# Minibinder mutations against a DUF58 domain-containing protein

The target was a DUF58 domain-containing protein from Actinomycetes.

Target sequence: MGLPERMTVRELIRLRVREEVDRHNARPGSRFHGLVRPDGAERQPNGYRLREPRRLDWERQAEIAERASAADGFFVLAGDRQAEELDEVVDLTTDPDLVFIRLVALAGG

Starting binder: SLARRLLRAILLLMGDIPKNPRKYLEEVKEIVERAIKALEERAKRDPAIRRLVGDKISDYVERVEVDPDAGTIDIIINPPRQ

In silico complex, binder last:
């Protein structure tokens, strides 16, 4: 059974986060490539650095990502369409490209 | 939130987006940059927009970065202290 024909933005974010975490947990190191910063990590040019190698909990990372989407505002482009709300439904029957647009504040000076 | 209002305003001013935005991420970056500039110009003329996003958006938007491997576009902001 493949992906459903329709998914909410929330479900798309959760799916992306689960894939990132599963990839990390297959070879747990100190560098994490993902959508949002794990607890205790530092941002780096090509991802995040954990203080020590460890597995991540994908449900925890998904909660962080959903909270960041609601509070800090990142948006999903599905093909040429903008998806603005977590409960907005995206049609996957056309196999759209996904791009995440994020606002990133510079770390405090 | 101001961050969400700013991002939404930028998205409203983006023009036609390629159907394959991840493949053409540099073009999407340029669309975002033009939208930011257009938003700043509108804020000069429209008090309602100025109230939403401020007088001078270039004071706190530093740059737009893309990461093709991650499929992300980052709008880097540096808000002034105050």
């Amino acid at each position: 059974m493949g992906l459903p024909e329709r998914m909410t933005v929330r479900e798309l974010i959760r799916l992306r986060v689960r894939e990132e975490v599963d990839r990390h947990n297959a070879r747990p190191g100190s560098r994490f490539h993902g959508l949002v910063r794990p607890d205790g990590a530092e941002r780096q040019p090509n991802g995040y650095r954990l203080r020590e190698p460890r597995r991540l909990d994908w449900e925890r990372q998904a909660e962080i990502a959903e909270r960041a989407s609601a509070a800090d505002g990142f948006f999903v482009l599905a093909g040429d369409r903008q998806a603005e709300e977590l409960d907005e439904v995206v049609d996957l029957t056309t196999d759209p490209d996904l791009v995440f647009i994020r606002l990133v504040a510079l770390a405090g000076g | 939130s101001l961050a969400r209002r700013l991002l939404r305003a930028i998205l409203l001013l983006m023009g036609d987006i390629p159907k394959n935005p991840r493949k053409y991420l540099e073009e999407v970056k340029e669309i975002v940059e033009r939208a930011i500039k257009a938003l700043e110009e509108r804020a000069k003329r429209d008090p309602a927009i100025r109230r939403l996003v401020g007088d001078k958006i270039s004071d706190y938007v530093e740059r737009v970065e893309v990461d093709p491997d991650a499929g992300t576009i980052d709008i880097i902001i540096n808000p002034p202290r105050q």

All structures and outcomes here were computed, and none was tested experimentally.

## Ile17 to Lys, Asn20 to Tyr and Pro21 to Tyr

These loop mutations were predicted to weaken binding greatly against the starting design, which remained the reference. Ile17 and Pro21 had both rested against target Leu77, and neither replacement did. Tyr21 kept Val99 but lost Gly79 and Asp97 on the target, Tyr20 only grazed Asp97, and the pose shifted. Charge and bulk may have disrupted a compact, greasy loop.

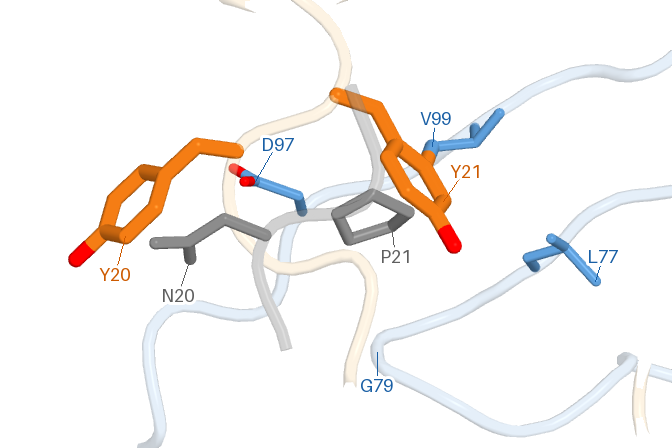
Pro21 to Tyr and Asn20 to Tyr near target Leu77, Gly79, Asp97 and Val99, with old side chains gray, new ones orange and target residues blue. Dashes in these pictures mark polar contacts in a single prediction; the text counts only contacts that most of the models share.

## Ser1 to Thr

With Thr replacing Ser1, the binder was expected to track the reference closely. The N-terminal hydrogen bond to the backbone of target Ala71 disappeared, suggesting that it mattered little. Ser1 stayed.

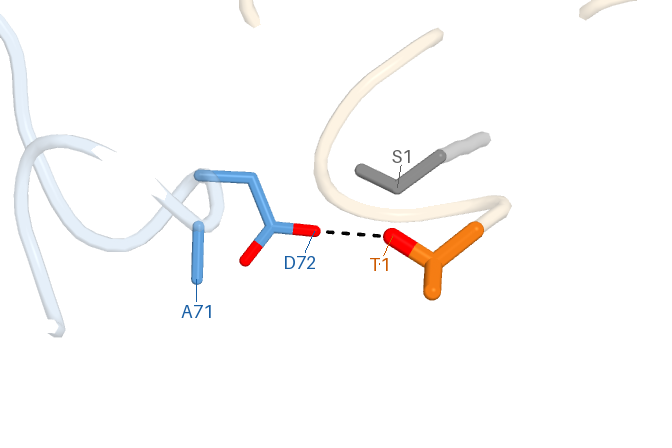
Ser1 to Thr beside target Ala71 and Asp72.

## Arg22 to Glu and Glu65 to Ser

Predicted affinity for this pair was compromised, and it was dropped. Loop residue Arg22 had made a backbone hydrogen bond to target Asp97. Glu22 lost it and brought a negative charge near that carboxylate, a plausible source of repulsion. In the first strand, Ser65 gave up only a marginal contact with target Arg43.

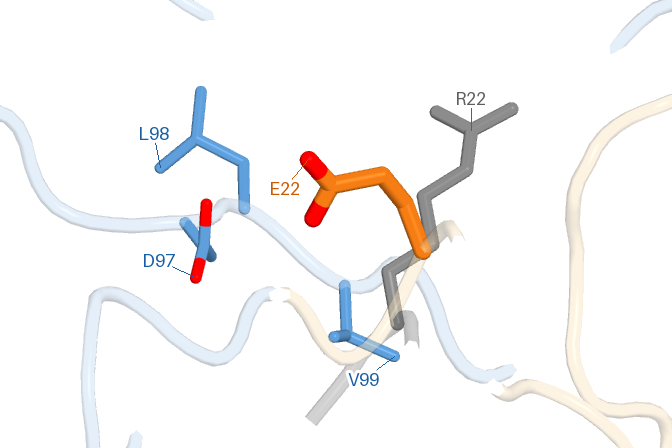
Arg22 to Glu near target Asp97, Leu98 and Val99.

## Arg4 to Phe, Lys19 to Met and Asn20 to Lys

These mutations weakened predicted binding and were discarded. In the first helix, Arg4 had hydrogen-bonded to the target's Ser69 backbone and formed a salt bridge with Glu85. Phe4 could do neither and lay against target Asp72. Met19 reached target Gly79 and Asp97, while Lys20 hardly engaged. The pose shifted, making blame difficult to assign.

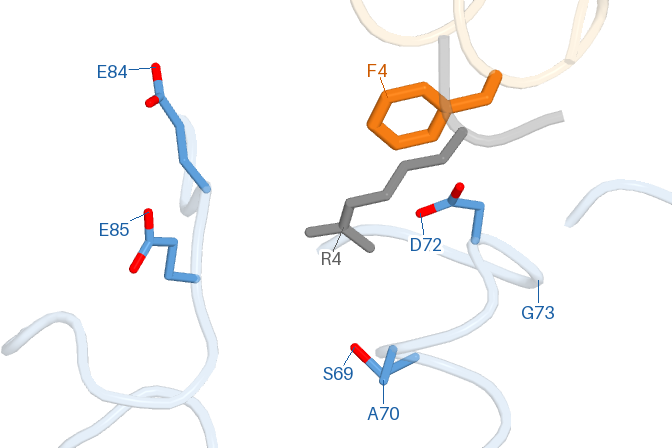
Arg4 to Phe among target Ser69, Asp72, Glu84 and Glu85.

## Arg4 to Leu, Leu6 to Phe and Arg22 to Tyr

With these mutations, the variant was expected to underperform the reference, which stood. Leu4 also lacked the arginine's polar bonds, Phe6 found no stable partner, and Tyr22 traded target Asp97 for Leu98. The pose moved and binder Leu7 left target Phe74 and Leu103, so poorer seating of the helix may have contributed.

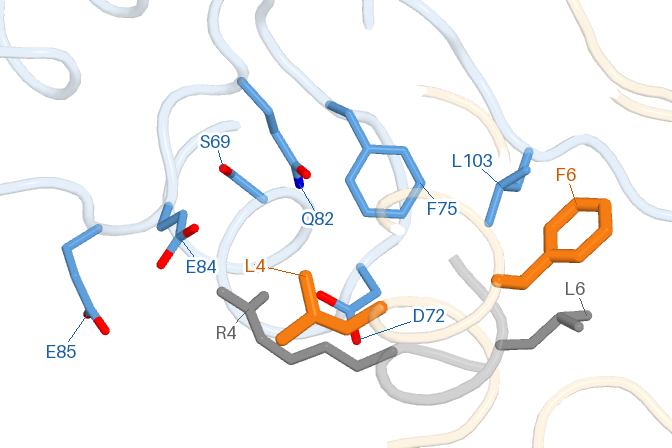
Arg4 to Leu and Leu6 to Phe near target Asp72, Phe75, Glu85 and Leu103.

## Glu62 to Asp, Ile76 to Leu and Asn78 to Leu

Computed affinity for this variant was essentially unaltered, and it was not kept. Asp62 still met target Leu106, and Leu76, in the second strand, still covered target Val104 and Leu106. Leu78 made less contact with Leu106 than Asn78 had. This edge appeared tolerant.

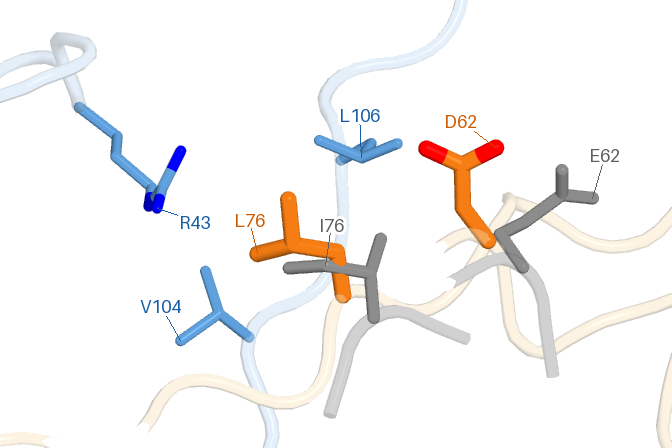
Ile76 to Leu and Glu62 to Asp near target Arg43, Val104 and Leu106.

## Leu11 to Phe

Leu11 to Phe had little effect on predicted binding, so Leu11 stayed. The ring kept this helix position's contacts with target Phe75 and Gln82 and added Leu77, Glu84 and Ile101. There was apparently room for an aromatic, but the extra contact brought no clear benefit.

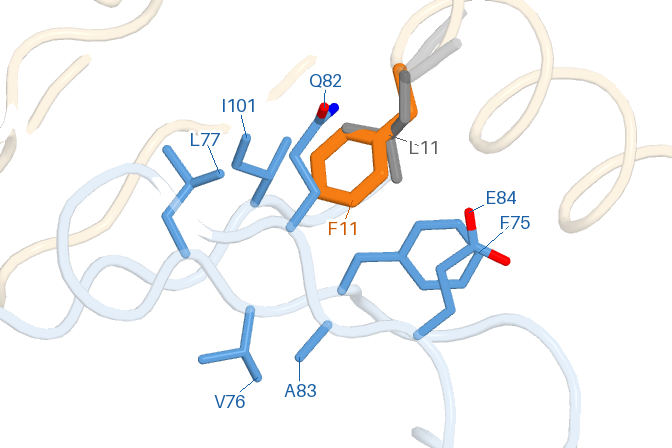
Leu11 to Phe among target Phe75, Leu77, Gln82, Glu84 and Ile101.

## Ala70 to Leu

With Leu replacing Ala70, the binder was expected to outbind the reference, and this variant became the new one. In the loop before the second strand, Leu70 preserved the backbone hydrogen bond to target Arg16 and reached His33 and Gly34. Binder Asp67 also gained a hydrogen bond to His33. The longer side chain probably covered surface that alanine had left exposed.

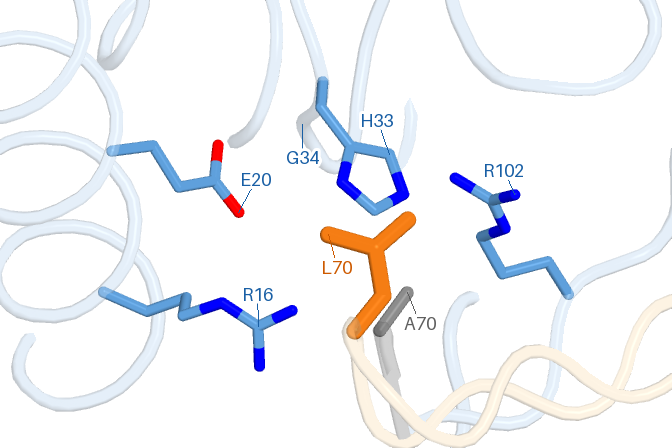
Ala70 to Leu near target Arg16, His33 and Gly34.

## Arg4 to Ser, Ala9 to Leu and Val32 to Ile

Predicted affinity improved, and all three mutations entered the reference. Arg4 had by then been bonding to the backbone of target Ala70 and Ala71. Ser4 instead hydrogen-bonded to target Asp72, which also became binder Arg8's salt-bridge partner in place of Glu84. In the second helix, Ile32 newly reached target Ile101, while Leu9 made no steady contact. Either the polar rearrangement or the added hydrophobic contact could have helped.

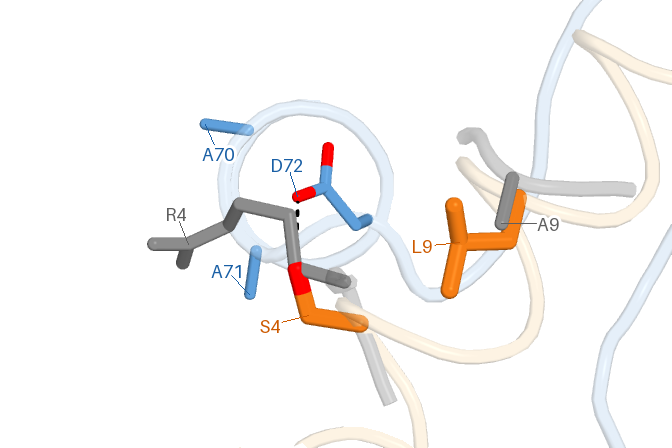
Arg4 to Ser and Ala9 to Leu, shown with target Ala70, Ala71 and Asp72.

## Arg8 to Trp and Asp74 to Glu

This pair was predicted to weaken binding and was set aside. Trp8 lost the salt bridge to target Asp72 without finding another partner, and binder Ser4 let go of Asp72 too. In the second strand, Glu74 kept the salt bridge to target Arg43 but lost the one to Arg102. Both changes removed charge pairing, so either could have been costly.

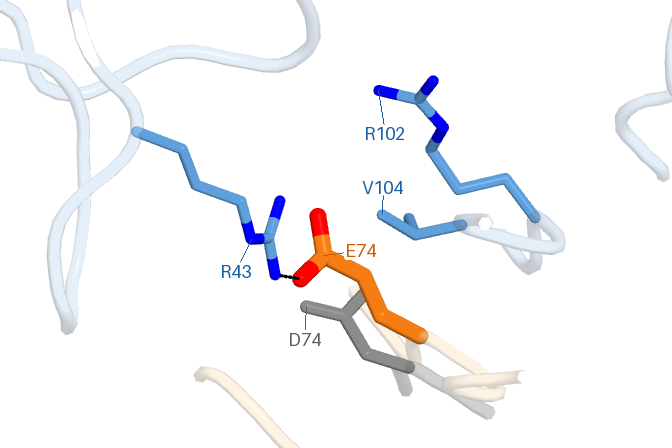
Asp74 to Glu near target Arg43, Arg102 and Val104.

## Lys23 to Phe

With Phe replacing Lys23, modelled binding stayed close to the reference, and the mutation was not retained. This loop position went from brushing target Asp97 to resting against it, but an aromatic ring probably had little to offer a carboxylate.

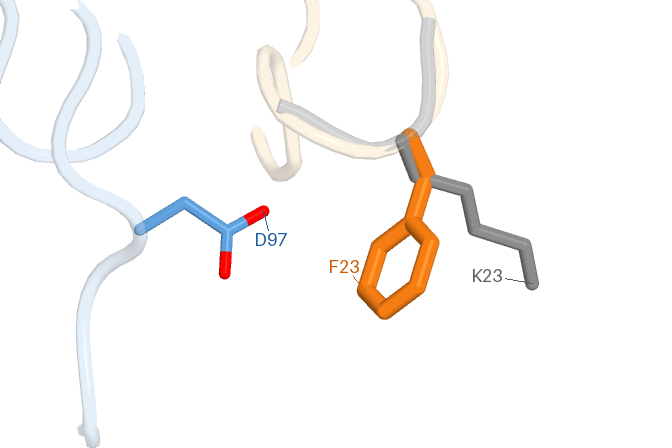
Lys23 to Phe beside target Asp97.

## Met14 to Gln and Ile75 to Val

Computed affinity for this pair was reduced, so the reference stood. Loop residue Met14 had touched target Ile101, whereas polar Gln14 made no lasting contact. Val75 preserved the strand's backbone bonds to target Arg102 and Val104 and touched Leu103. Lost hydrophobic cover was a plausible cause, though the mutations were not separated.

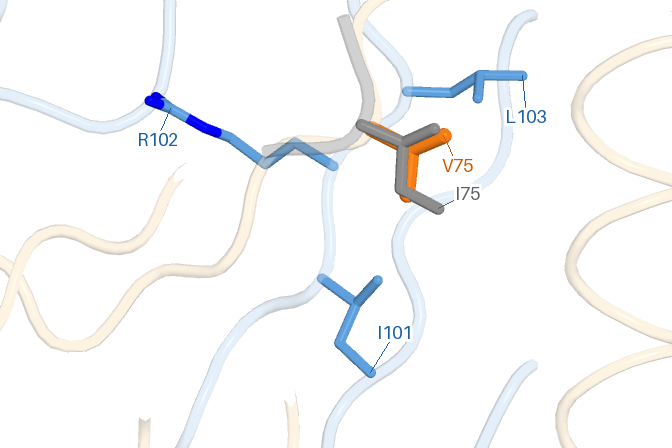
Ile75 to Val against target Ile101, Arg102 and Leu103.

## Ile77 to Leu

Ile77 to Leu left predicted binding about the same and was not adopted. The new residue lost side-chain contact with target Leu103 and Ala105 but kept the backbone bonds to Val104 and Leu106, which may have mattered more.

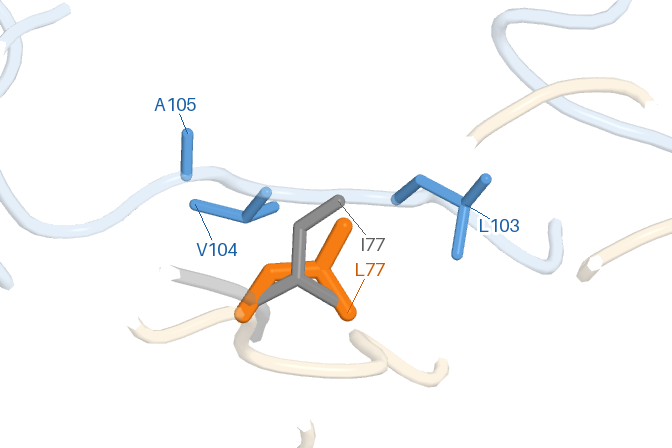
Ile77 to Leu near target Leu103, Val104 and Ala105.

## Leu7 to Ile and Ile76 to Thr

With these mutations, the variant was expected to outbind the reference, and it took over. Ile7 kept the first helix against target Phe75 and Leu103 but lost Phe74. Thr76 still contacted target Val104 and Leu106, and binder Asn78 regained Leu106. Threonine suits a partly exposed strand, but the contacts did not clearly explain the gain.

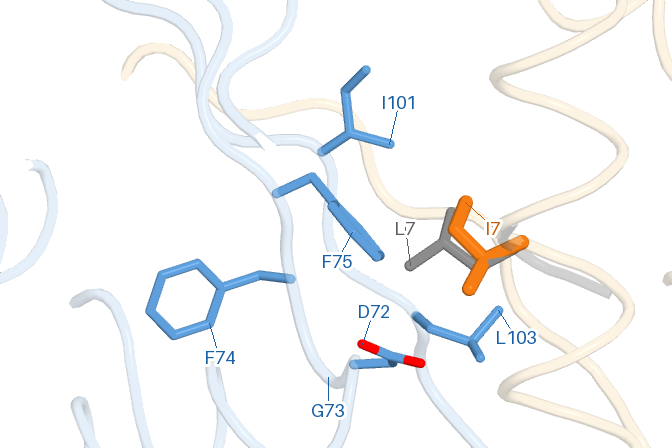
Leu7 to Ile near target Phe74, Phe75 and Leu103.

## Asp74 to Glu and Pro80 to Leu

Predicted affinity was compromised, and neither mutation was kept. This time Glu74 retained target Arg102 and added a salt bridge to Arg43, while position 80, in the tail, stayed off the target. The binder's Lys19 lost its salt bridge to target Asp80, but the mutated residues' own contacts did not explain the decline.

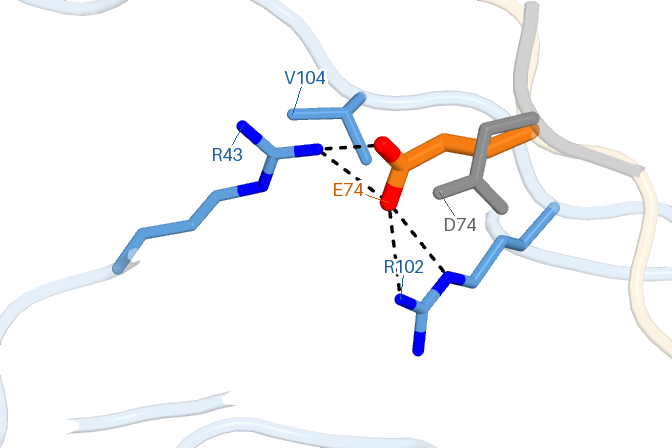
Asp74 to Glu alongside target Arg43, Arg102 and Val104.

## Pro79 to Tyr and Pro80 to Asn

These tail mutations had little effect on computed binding and were left out. Neither proline had steadily touched the target. Tyr79 reached target Ala105 and Asn80 skimmed Gly108, but binder Ile77 lost Ala105, so gains and losses may have cancelled.

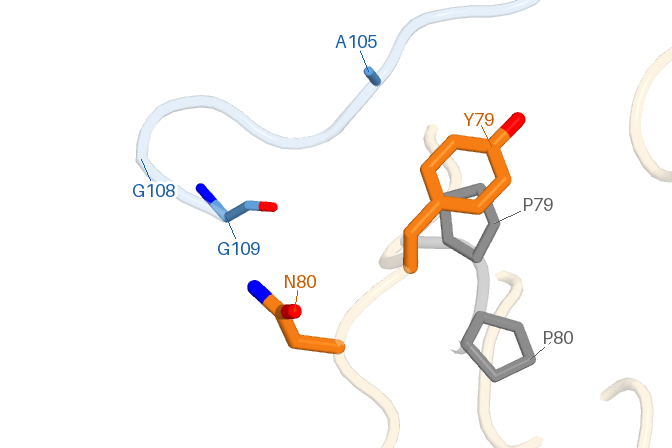
Pro79 to Tyr and Pro80 to Asn near target Ala105, Gly108 and Gly109.

## Asn20 to Leu, Ile32 to Phe and Leu70 to Pro

With these mutations, the variant was expected to fall far below the reference, which was retained. Pro70 kept target Arg16 and Gly34 but lost His33. Phe32 still met target Ile101, and Leu20 gained a backbone bond to Asp97. Elsewhere, the first helix lost contacts with target Asp72 and Phe75. A stiffened loop or crowding by Phe32 might have been responsible.

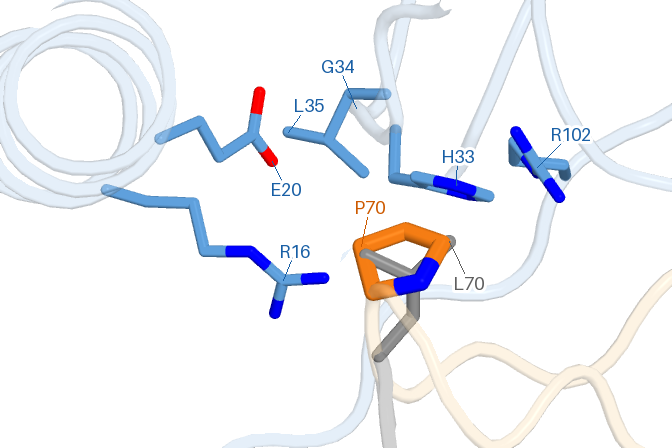
Leu70 to Pro near target Arg16, His33 and Gly34.

## The resulting design and the target's preferences

The best design carried Arg4 to Ser, Leu7 to Ile, Ala9 to Leu, Val32 to Ile, Ala70 to Leu and Ile76 to Thr. Its predicted binding was far better than the starting design's, with a confidently modelled interface.

Final binder: SLASRLIRLILLLMGDIPKNPRKYLEEVKEIIERAIKALEERAKRDPAIRRLVGDKISDYVERVEVDPDLGTIDITINPPRQ

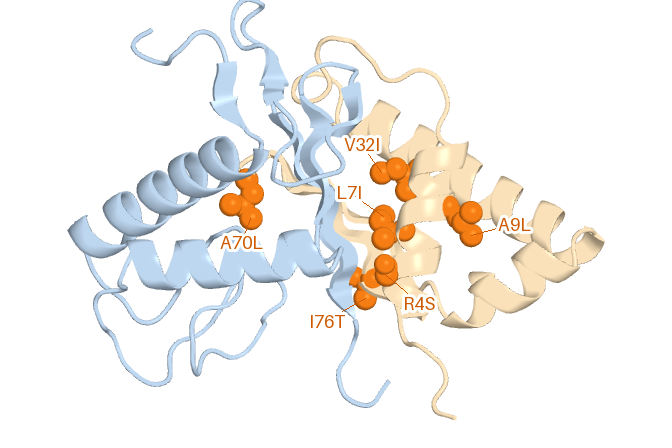
The final complex, with the target pale blue, the binder pale orange and mutated side chains as orange spheres.

The predictions favored a binder strand, Gly71 to Ile77, paired with the target backbone from Phe100 to Leu106. Alongside it, hydrophobic binder residues Ile7, Leu11, Met14, Ile17, Pro21, Leu25 and Ile32 covered target Phe75, Leu77, Val99, Ile101 and Leu103. Leucine at binder position 70, reaching target His33 and Gly34, was the only improvement isolated.

The favored polar arrangement placed binder Ser4 and Arg8 against target Asp72, and binder Asp74 against target Arg102. Extra aromatic contact at binder positions 11, 23 and 79 brought no clear gain.

The predictions argued against large hydrophobes at binder positions 4 and 8, charge or bulk at 17 and 21, a polar residue at 14, glutamate at 22 or 74, and proline at 70. Each appeared only alongside other mutations, so these cautions remained inferences.